The target is a DUF3303 domain-containing protein from Rhodospirillaceae, and the sequence used here may be just one domain of it. The site is a mostly helical surface where hydrophobic side chains lie among charged ones, and the binder is an 87-residue minibinder that meets it mainly with its first two helices. Every structure and binding effect described here is computed, not measured.

Target sequence: MKNFICVHEFKSESLQEKYFEAIRYFEDRSVSSIKDGKAHFLMNFNNGTESMKMFCWWEAVDADAIIEKLGEMNVFFETECIEMNNVFDTRTDQS

Starting binder: SEEEKRRINKEIREALEELDEKLEELEKAFEEGDAERFIDTLVVMIGIIGYSKMIVGSNPDKVSRELAERLGRIAERVAELIAEFLQ

The two are predicted to dock like this:
Amino acid sequence: MKNFICVHEFKSESLQEKYFEAIRYFEDRSVSSIKDGKAHFLMNFNNGTESMKMFCWWEAVDADAIIEKLGEMNVFFETECIEMNNVFDTRTDQS
Amino acid sequence: SEEEKRRINKEIREALEELDEKLEELEKAFEEGDAERFIDTLVVMIGIIGYSKMIVGSNPDKVSRELAERLGRIAERVAELIAEFLQ
Repeated sequence: MKNFICVHEFKSESLQEKYFEAIRYFEDRSVSSIKDGKAHFLMNFNNGTESMKMFCWWEAVDADAIIEKLGEMNVFFETECIEMNNVFDTRTDQS
Repeated sequence: SEEEKRRINKEIREALEELDEKLEELEKAFEEGDAERFIDTLVVMIGIIGYSKMIVGSNPDKVSRELAERLGRIAERVAELIAEFLQ
């Protein structure tokens, strides 16, 4: 499994609005990847309708696996996945 | 955990309730020939269905089979309406 930062850019303001309408009841924590799958979602960073871009952290075998997992979500935005192998996470340094 | 199962199934159940309402709107727009309303409703439904499928696929042992099957039936009906709309 490799680490990816994925940049999602909404295709239009209309699709952005409909996307956030569609997902308003959901918690991102419910979209946890199965451990033996090809791609599993870890985090999303977004600014609502104030930004046409969102950022996601995935663990996956490759970028194609992430695009496949997104499925119907690909209607709303274009996605570029950038492999990033080094992670510094200060939460693991607590005593 | 049982608490996580309950939360996930509650979210899917709520999504299905919204999808039932949207499906009624979608069918009405189709019958009235209101293409703009049909497309607007459809795109929102695609988002709800897509996100729900991601939740179900990410939690294979946690989501009830009944809810997953209801989601599938709604997706099937939407696909039928799309096919009819494009004729």

At the start, the binder's first helix runs past target Tyr25, Phe26 and Glu27. Its second helix stretches from target Lys18 and Phe76 across to Val31. Each candidate adds mutations to the current lead, the best design so far, and is compared with it. Mutations always refer to the binder.

What happens with p.Asp40Trp and p.Gly50Phe? Predicted affinity is much lower. Both sit in the second helix. Trp40 lies against target Glu17, Lys18 and Glu21 but gives up the aspartate's salt bridge to Lys18. Phe50 reaches target Phe26, Leu70 and Met73, where glycine made little contact. The binder shifts and its Arg7 loses its polar links, suggesting that the extra bulk displaces it.

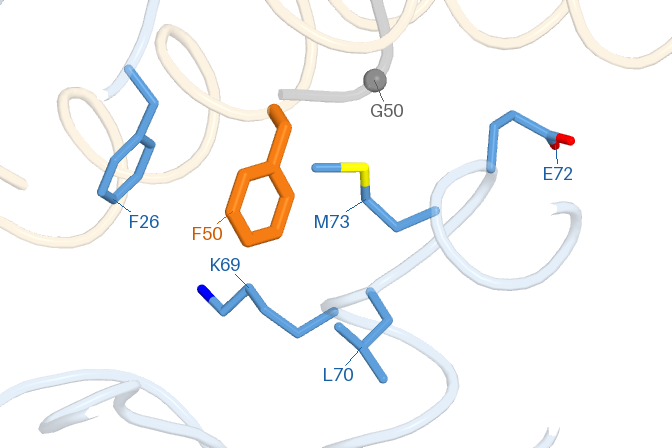
The p.Gly50Phe mutation near target Phe26, Leu70 and Met73, with the old side chain in gray, the new one in orange and target residues in blue. Throughout, dashed lines are the polar contacts of just the one model drawn; the text follows the consensus of the predictions, so the two can differ.

How does the binder take p.Ile46Asn and p.Ser52Leu? Computed binding goes down sharply, and no reliable bound arrangement emerges. Ile46 had rested against target Glu72 and Val75, while Ser52 only grazed target Phe26. Polar asparagine may be a poor neighbor for valine, though the larger leucine could also be responsible.

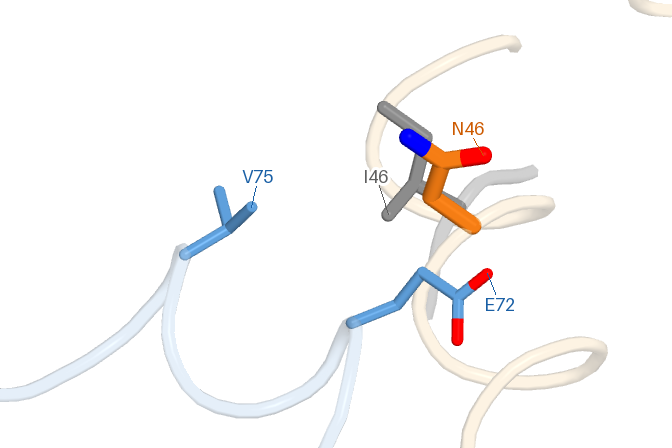
The p.Ile46Asn mutation beside target Glu72 and Val75.

And p.Glu18Lys together with p.Ile49His? Predicted affinity is higher, and this candidate becomes the current lead. In the first helix, binder Lys18 lies on target Tyr25 just as the glutamate did. In the second, His49 packs against target Glu72 and hydrogen bonds to it, where isoleucine hardly reached. Binder Met54 also gains target Leu70 and Met73, although some polar links go, including binder Lys53's salt bridge to Glu72. A hydrogen bond donor plausibly suits that carboxylate, but the two mutations share the credit.

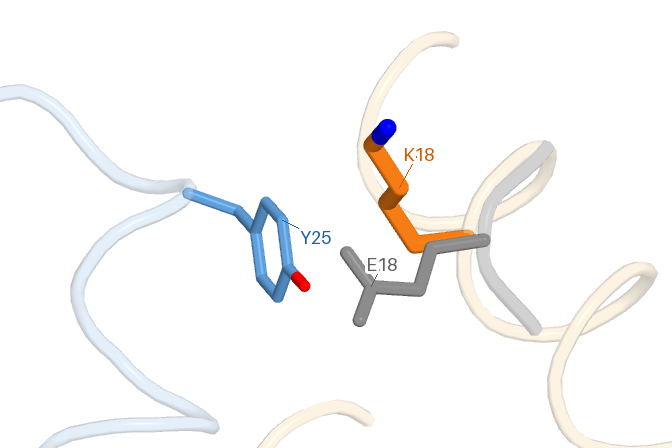
The p.Glu18Lys mutation next to target Tyr25.

What comes of p.Lys18Met and p.Gly47Phe? Computed binding drops a long way, leaving no trustworthy pose. Binder Lys18 had covered target Tyr25, and Gly47 sat lightly against target Ala22, Met73 and Phe76. A glycine facing the target may leave too little room for a ring, though the methionine's part is unknown.

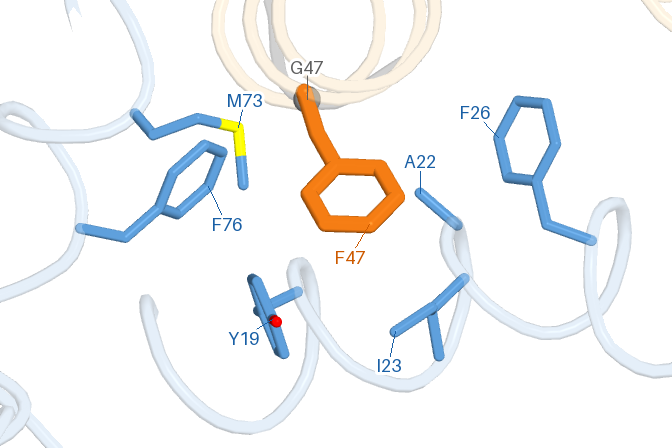
The p.Gly47Phe mutation among target Ala22, Met73 and Phe76.

Where do p.His49Lys and p.Ser58Leu lead? To much lower predicted affinity. Lys49 forms a salt bridge with target Glu72, but the binder sits differently. In the lead, Ser58 nestles against target Ile34 and Lys35 and hydrogen bonds to Lys69 and the Lys35 backbone. Leucine has no hydroxyl to do that and finds no lasting partner, which may outweigh the new charge pair.

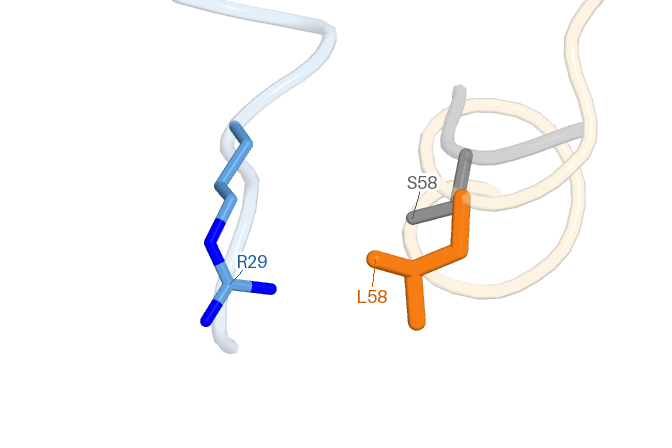
The p.Ser58Leu mutation and target Arg29, with the earlier binder overlaid on this candidate's pose.

What about p.Arg7Gln with p.Ile55Trp? Computed binding falls steeply. Gln7 escapes the arginine's like-charge encounter with target Arg29 and hydrogen bonds to target Asp28. Trp55, however, leaves target Phe26 and Ser30 for Ile34. Binder Glu11 also loses Phe26 and ends up near the negative Asp28, so poorer coverage of that aromatic ring is a plausible cause.

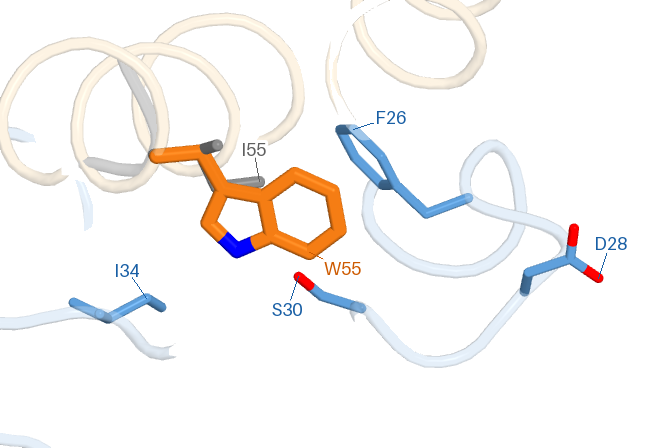
The p.Ile55Trp mutation with target Phe26, Ser30 and Ile34.

How do p.Ile8Asn and p.Ile46Lys fare? Predicted affinity is far lower. Position 8 makes only glancing contact either way. Lys46 gives up the isoleucine's hold on target Val75 and merely brushes Glu72 and Phe76. The binder slides, pulling its Met54 off target Leu70 and Met73 and its Ile55 off Phe26. A charged side chain may be ill suited to the nonpolar patch by Val75.

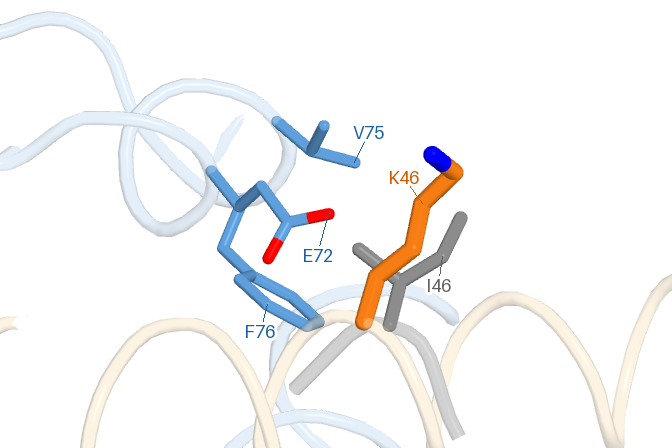
The p.Ile46Lys mutation near target Glu72, Val75 and Phe76.

What follows from p.Ala15Arg and p.Ser52Asp? Computed binding goes down heavily, and the complex cannot be modelled with confidence. Binder Ala15 had sat directly on target Phe26, with Ser52 at the ring's fringe. Both replacements bring more bulk and a charge, which probably fits poorly around this hydrophobic residue.

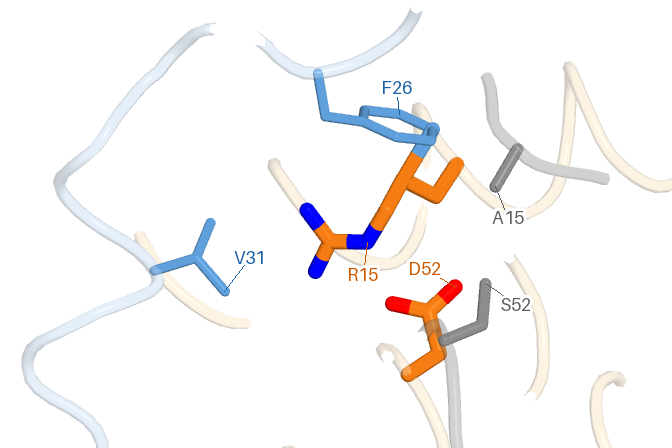
The p.Ala15Arg and p.Ser52Asp mutations with target Phe26 and Val31.

What do p.Lys22Ala and p.Val44Leu do? Predicted affinity is about the same, so the lead stands. Alanine drops the salt bridge to target Glu21. Leu44 keeps the valine's contact with target Glu21 and Ala22 but not Lys18, and binder Asp40 loses its salt bridge too. Fresh packing by binder Val43 on target Leu15 and binder Ile46 on target Phe76 may compensate.

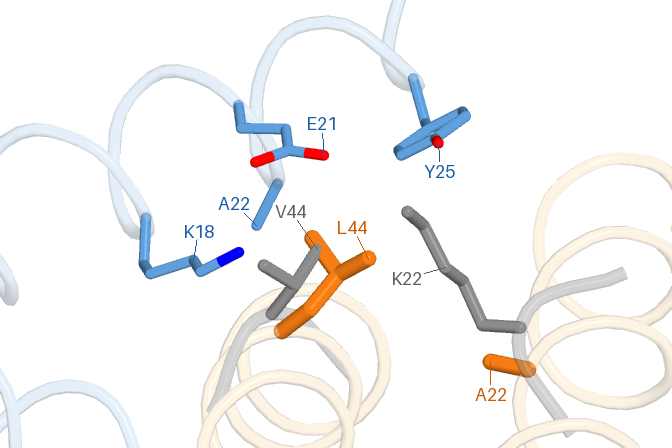
The p.Val44Leu and p.Lys22Ala mutations near target Lys18, Glu21 and Ala22.

And if the mutations are p.Glu4Lys and p.Val44Ser? Computed binding goes down. Position 4 has no consistent partner before or after. Ser44 only skims target Lys18, Glu21 and Ala22, which valine pressed against, and binder Lys22 loses its salt bridge. The likelier explanation is that a small polar side chain leaves this spot underfilled.

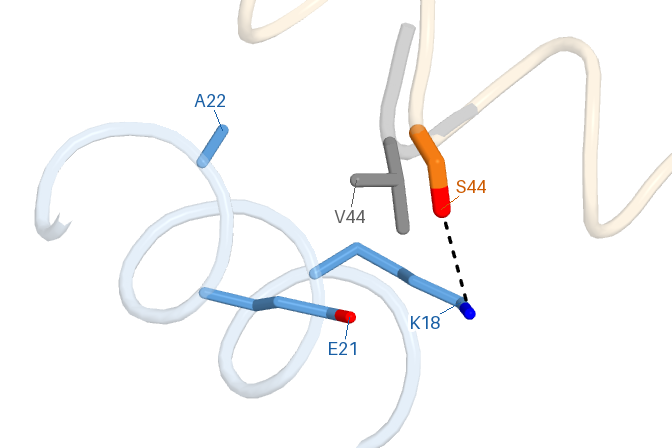
The p.Val44Ser mutation facing target Lys18, Glu21 and Ala22.

How does p.Ile46Phe with p.Ile55Asp turn out? Predicted affinity is much lower, with no dependable placement of the binder. Ile46 had touched target Val75, and Ile55 had touched target Phe26 and Ser30. Putting a carboxylate beside Phe26 is probably costly, and the ring at 46 may add a problem of shape.

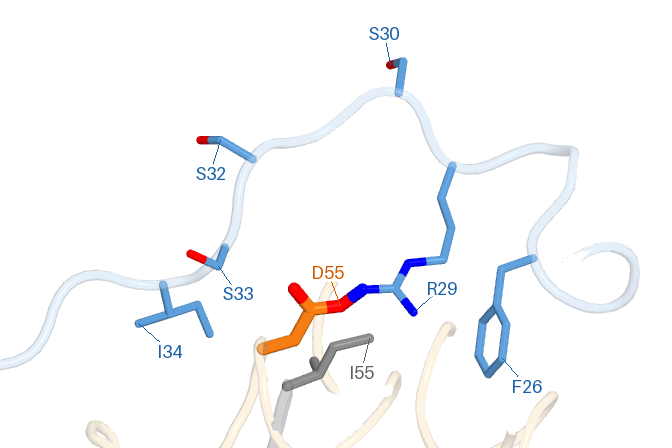
The p.Ile55Asp mutation near target Phe26, Ser30 and Ile34.

What happens when p.Lys18Trp accompanies p.Val44Leu? Computed binding plunges, and the model settles on no convincing pose. Leu44, replacing the valine by target Glu21 and Ala22, was tolerated earlier, so suspicion falls on the tryptophan. Its rigid rings may not fit where the flexible binder Lys18 lay along target Tyr25.

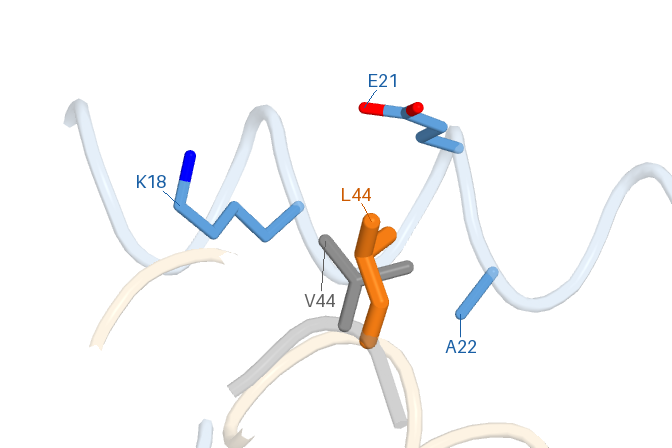
The p.Val44Leu mutation beside target Lys18, Glu21 and Ala22.

What is the effect of p.Val43Phe and p.Gly57Asn? Computed binding goes up, and both are carried into the current lead. Valine touched target Lys18 and Phe76, and Phe43 keeps these while extending to Leu15 and Val75. Binder Ile46 now rests on Phe76 as well. Asn57, like the glycine, scarcely meets target Lys69. Fuller coverage of the hydrophobic patch looks like the reason, although the phenylalanine is not tested alone.

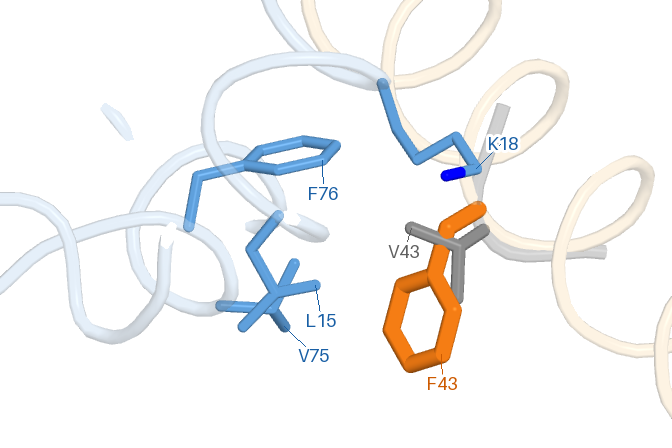
The p.Val43Phe mutation among target Leu15, Lys18, Val75 and Phe76.

How does this lead respond to p.Ile46Phe and p.Ser58Asn? Its predicted affinity is far lower. Phe46 contacts target Val75 in place of Phe76. Asn58 keeps the hydrogen bond to target Lys69 but moves from Ile34 and Lys35 to Ser33. Binder Tyr51 loses Ile34, and the backbone of binder Gly50 loses its hydrogen bond to target Glu72. Either larger side chain could be unseating the second helix.

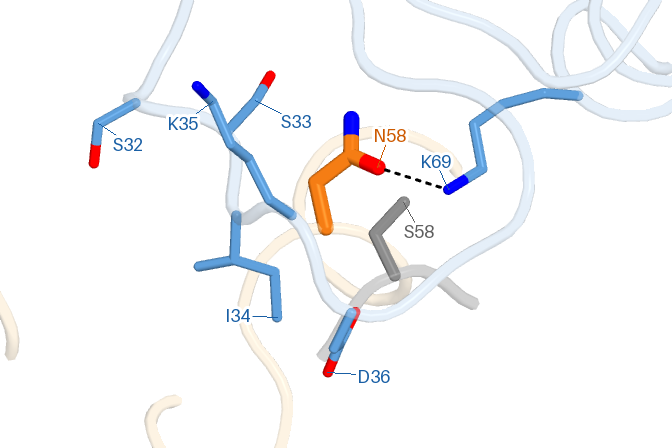
The p.Ser58Asn mutation with target Ser33, Ile34, Lys35 and Lys69.

What about p.Phe43Thr and p.Ile46Leu? Computed binding goes down by a wide margin. Thr43 retains target Lys18 and Phe76 but falls short of Leu15 and Val75, and Leu46 only grazes the Phe76 that isoleucine leaned on. Both mutations thin the packing on the same patch, which probably explains the size of the loss.

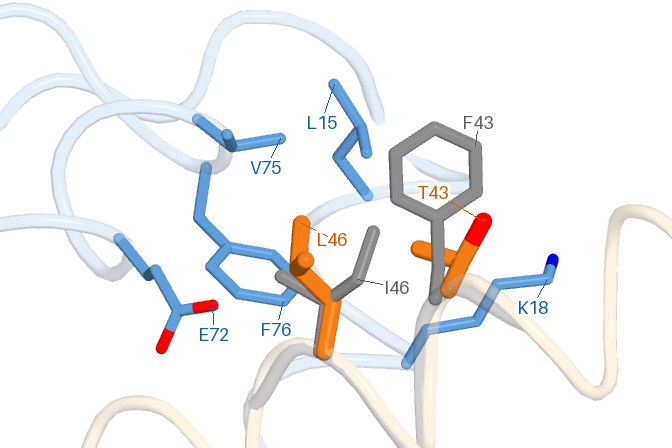
The p.Phe43Thr and p.Ile46Leu mutations near target Leu15, Val75 and Phe76.

Where does p.Glu3Asp with p.Val44Leu leave things? Predicted affinity is essentially unchanged, and neither is kept. Position 3 stays clear of the target, while Leu44 again holds target Glu21 and Ala22 and lets go of Lys18. Binder Ile46 gains target Val75, but binder Phe43 loses Phe76 and binder Lys22 loses its salt bridge. Leucine seems an even trade for valine.

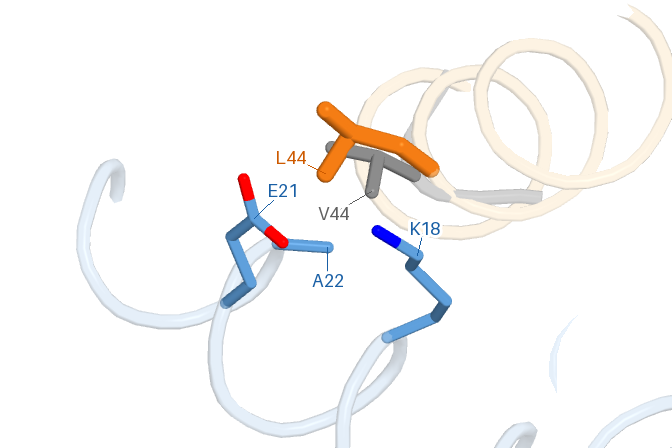
The p.Val44Leu mutation with target Lys18, Glu21 and Ala22.

What do p.Arg7Lys and p.Gly47Ala bring? Lower predicted affinity. Lys7 hydrogen bonds to target Ser30, which arginine only brushed in this lead, and Ala47 meets target Phe76 more firmly than glycine did. Both look like gains, so the contacts do not explain the result. Even a methyl group may crowd position 47, but that is conjecture.

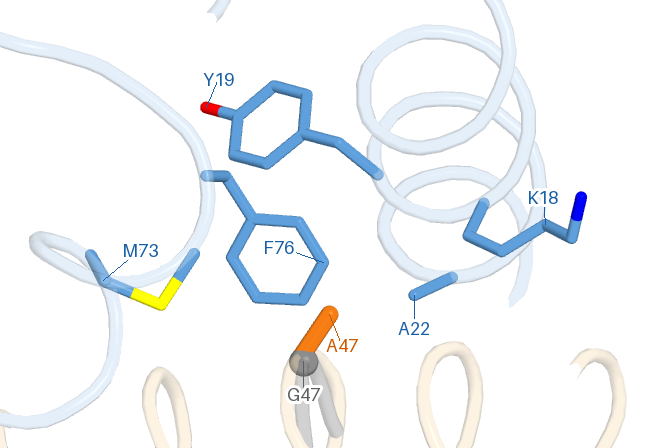
The p.Gly47Ala mutation near target Ala22, Met73 and Phe76.

How do p.Glu11Asp and p.Met54Phe play out? Computed binding is down sharply. The shorter Asp11 keeps a hydrogen bond to target Ser30 but loses Phe26 and the Glu27 backbone. Phe54 stays by target Lys69 while exchanging Ile34, Leu70 and Met73 for Val31, Phe41 and Trp58. Binder Tyr51 and Ile55 also lose Ile34. Glutamate's reach and methionine's flexibility may both matter here.

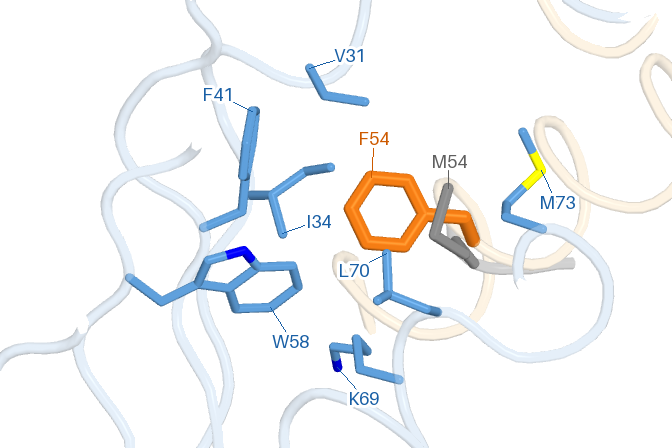
The p.Met54Phe mutation among target Val31, Ile34, Phe41, Trp58, Leu70 and Met73.

And p.Lys22Val with p.Asp40Glu? Predicted affinity is lower. Valine cannot replace the lysine's salt bridge to target Glu21, and Glu40 still touches target Lys18 but no longer pairs with its charge. These bridges also vanished in the p.Lys22Ala candidate without a net cost, so their loss may matter only when no new packing offsets it.

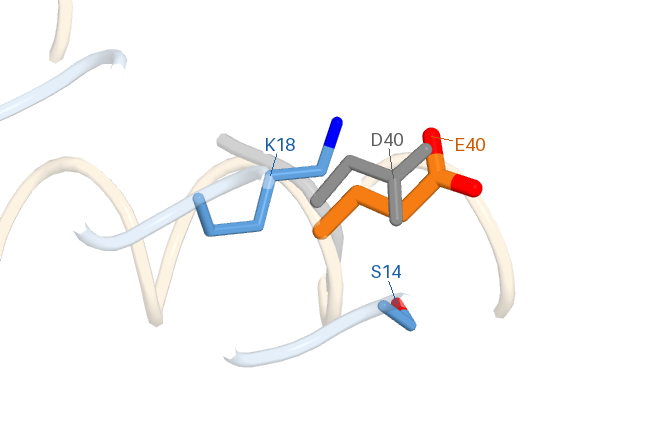
The p.Asp40Glu mutation beside target Ser14 and Lys18.

The best design overall carries p.Glu18Lys, p.Ile49His, p.Val43Phe and p.Gly57Asn. Its predicted affinity is much higher than that of the starting binder, and its interface is modelled with confidence.

Final binder: SEEEKRRINKEIREALEKLDEKLEELEKAFEEGDAERFIDTLFVMIGIHGYSKMIVNSNPDKVSRELAERLGRIAERVAELIAEFLQ

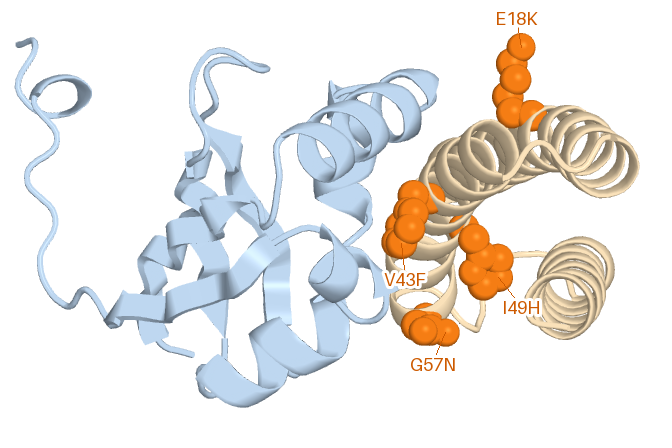
The whole final complex, with the target in pale blue, the binder in pale orange and side chains that differ from the start as orange spheres.

So what does this target want? The predictions favor closely fitted hydrophobic packing along the binder's second helix. That means an aromatic ring at 43 over target Leu15, Val75 and Phe76, isoleucine beside it at 46, and valine or leucine at 44 against target Ala22. Farther along, binder Ile48, Tyr51 and Ile55 gather around target Phe26, helped by Ala15 from the first helix, while a flexible Met54 spans target Ile34, Leu70 and Met73.

Around that core, the predictions favor polar groups of the right length: histidine at 49 for target Glu72, serine at 58 for target Lys69, glutamate at 11 for target Ser30 and the Glu27 backbone, and lysine at 18 along target Tyr25. Binder Asp40 and Lys22 supply salt bridges that appear helpful but replaceable.

The predictions argue against enlarging the glycines at 47 and 50, putting bulky rings at 18, 54 or 55, and placing polar or charged side chains at 15, 44, 46 or 55. Since every candidate pairs its mutations, these preferences are inferences, best supported where a position was varied repeatedly.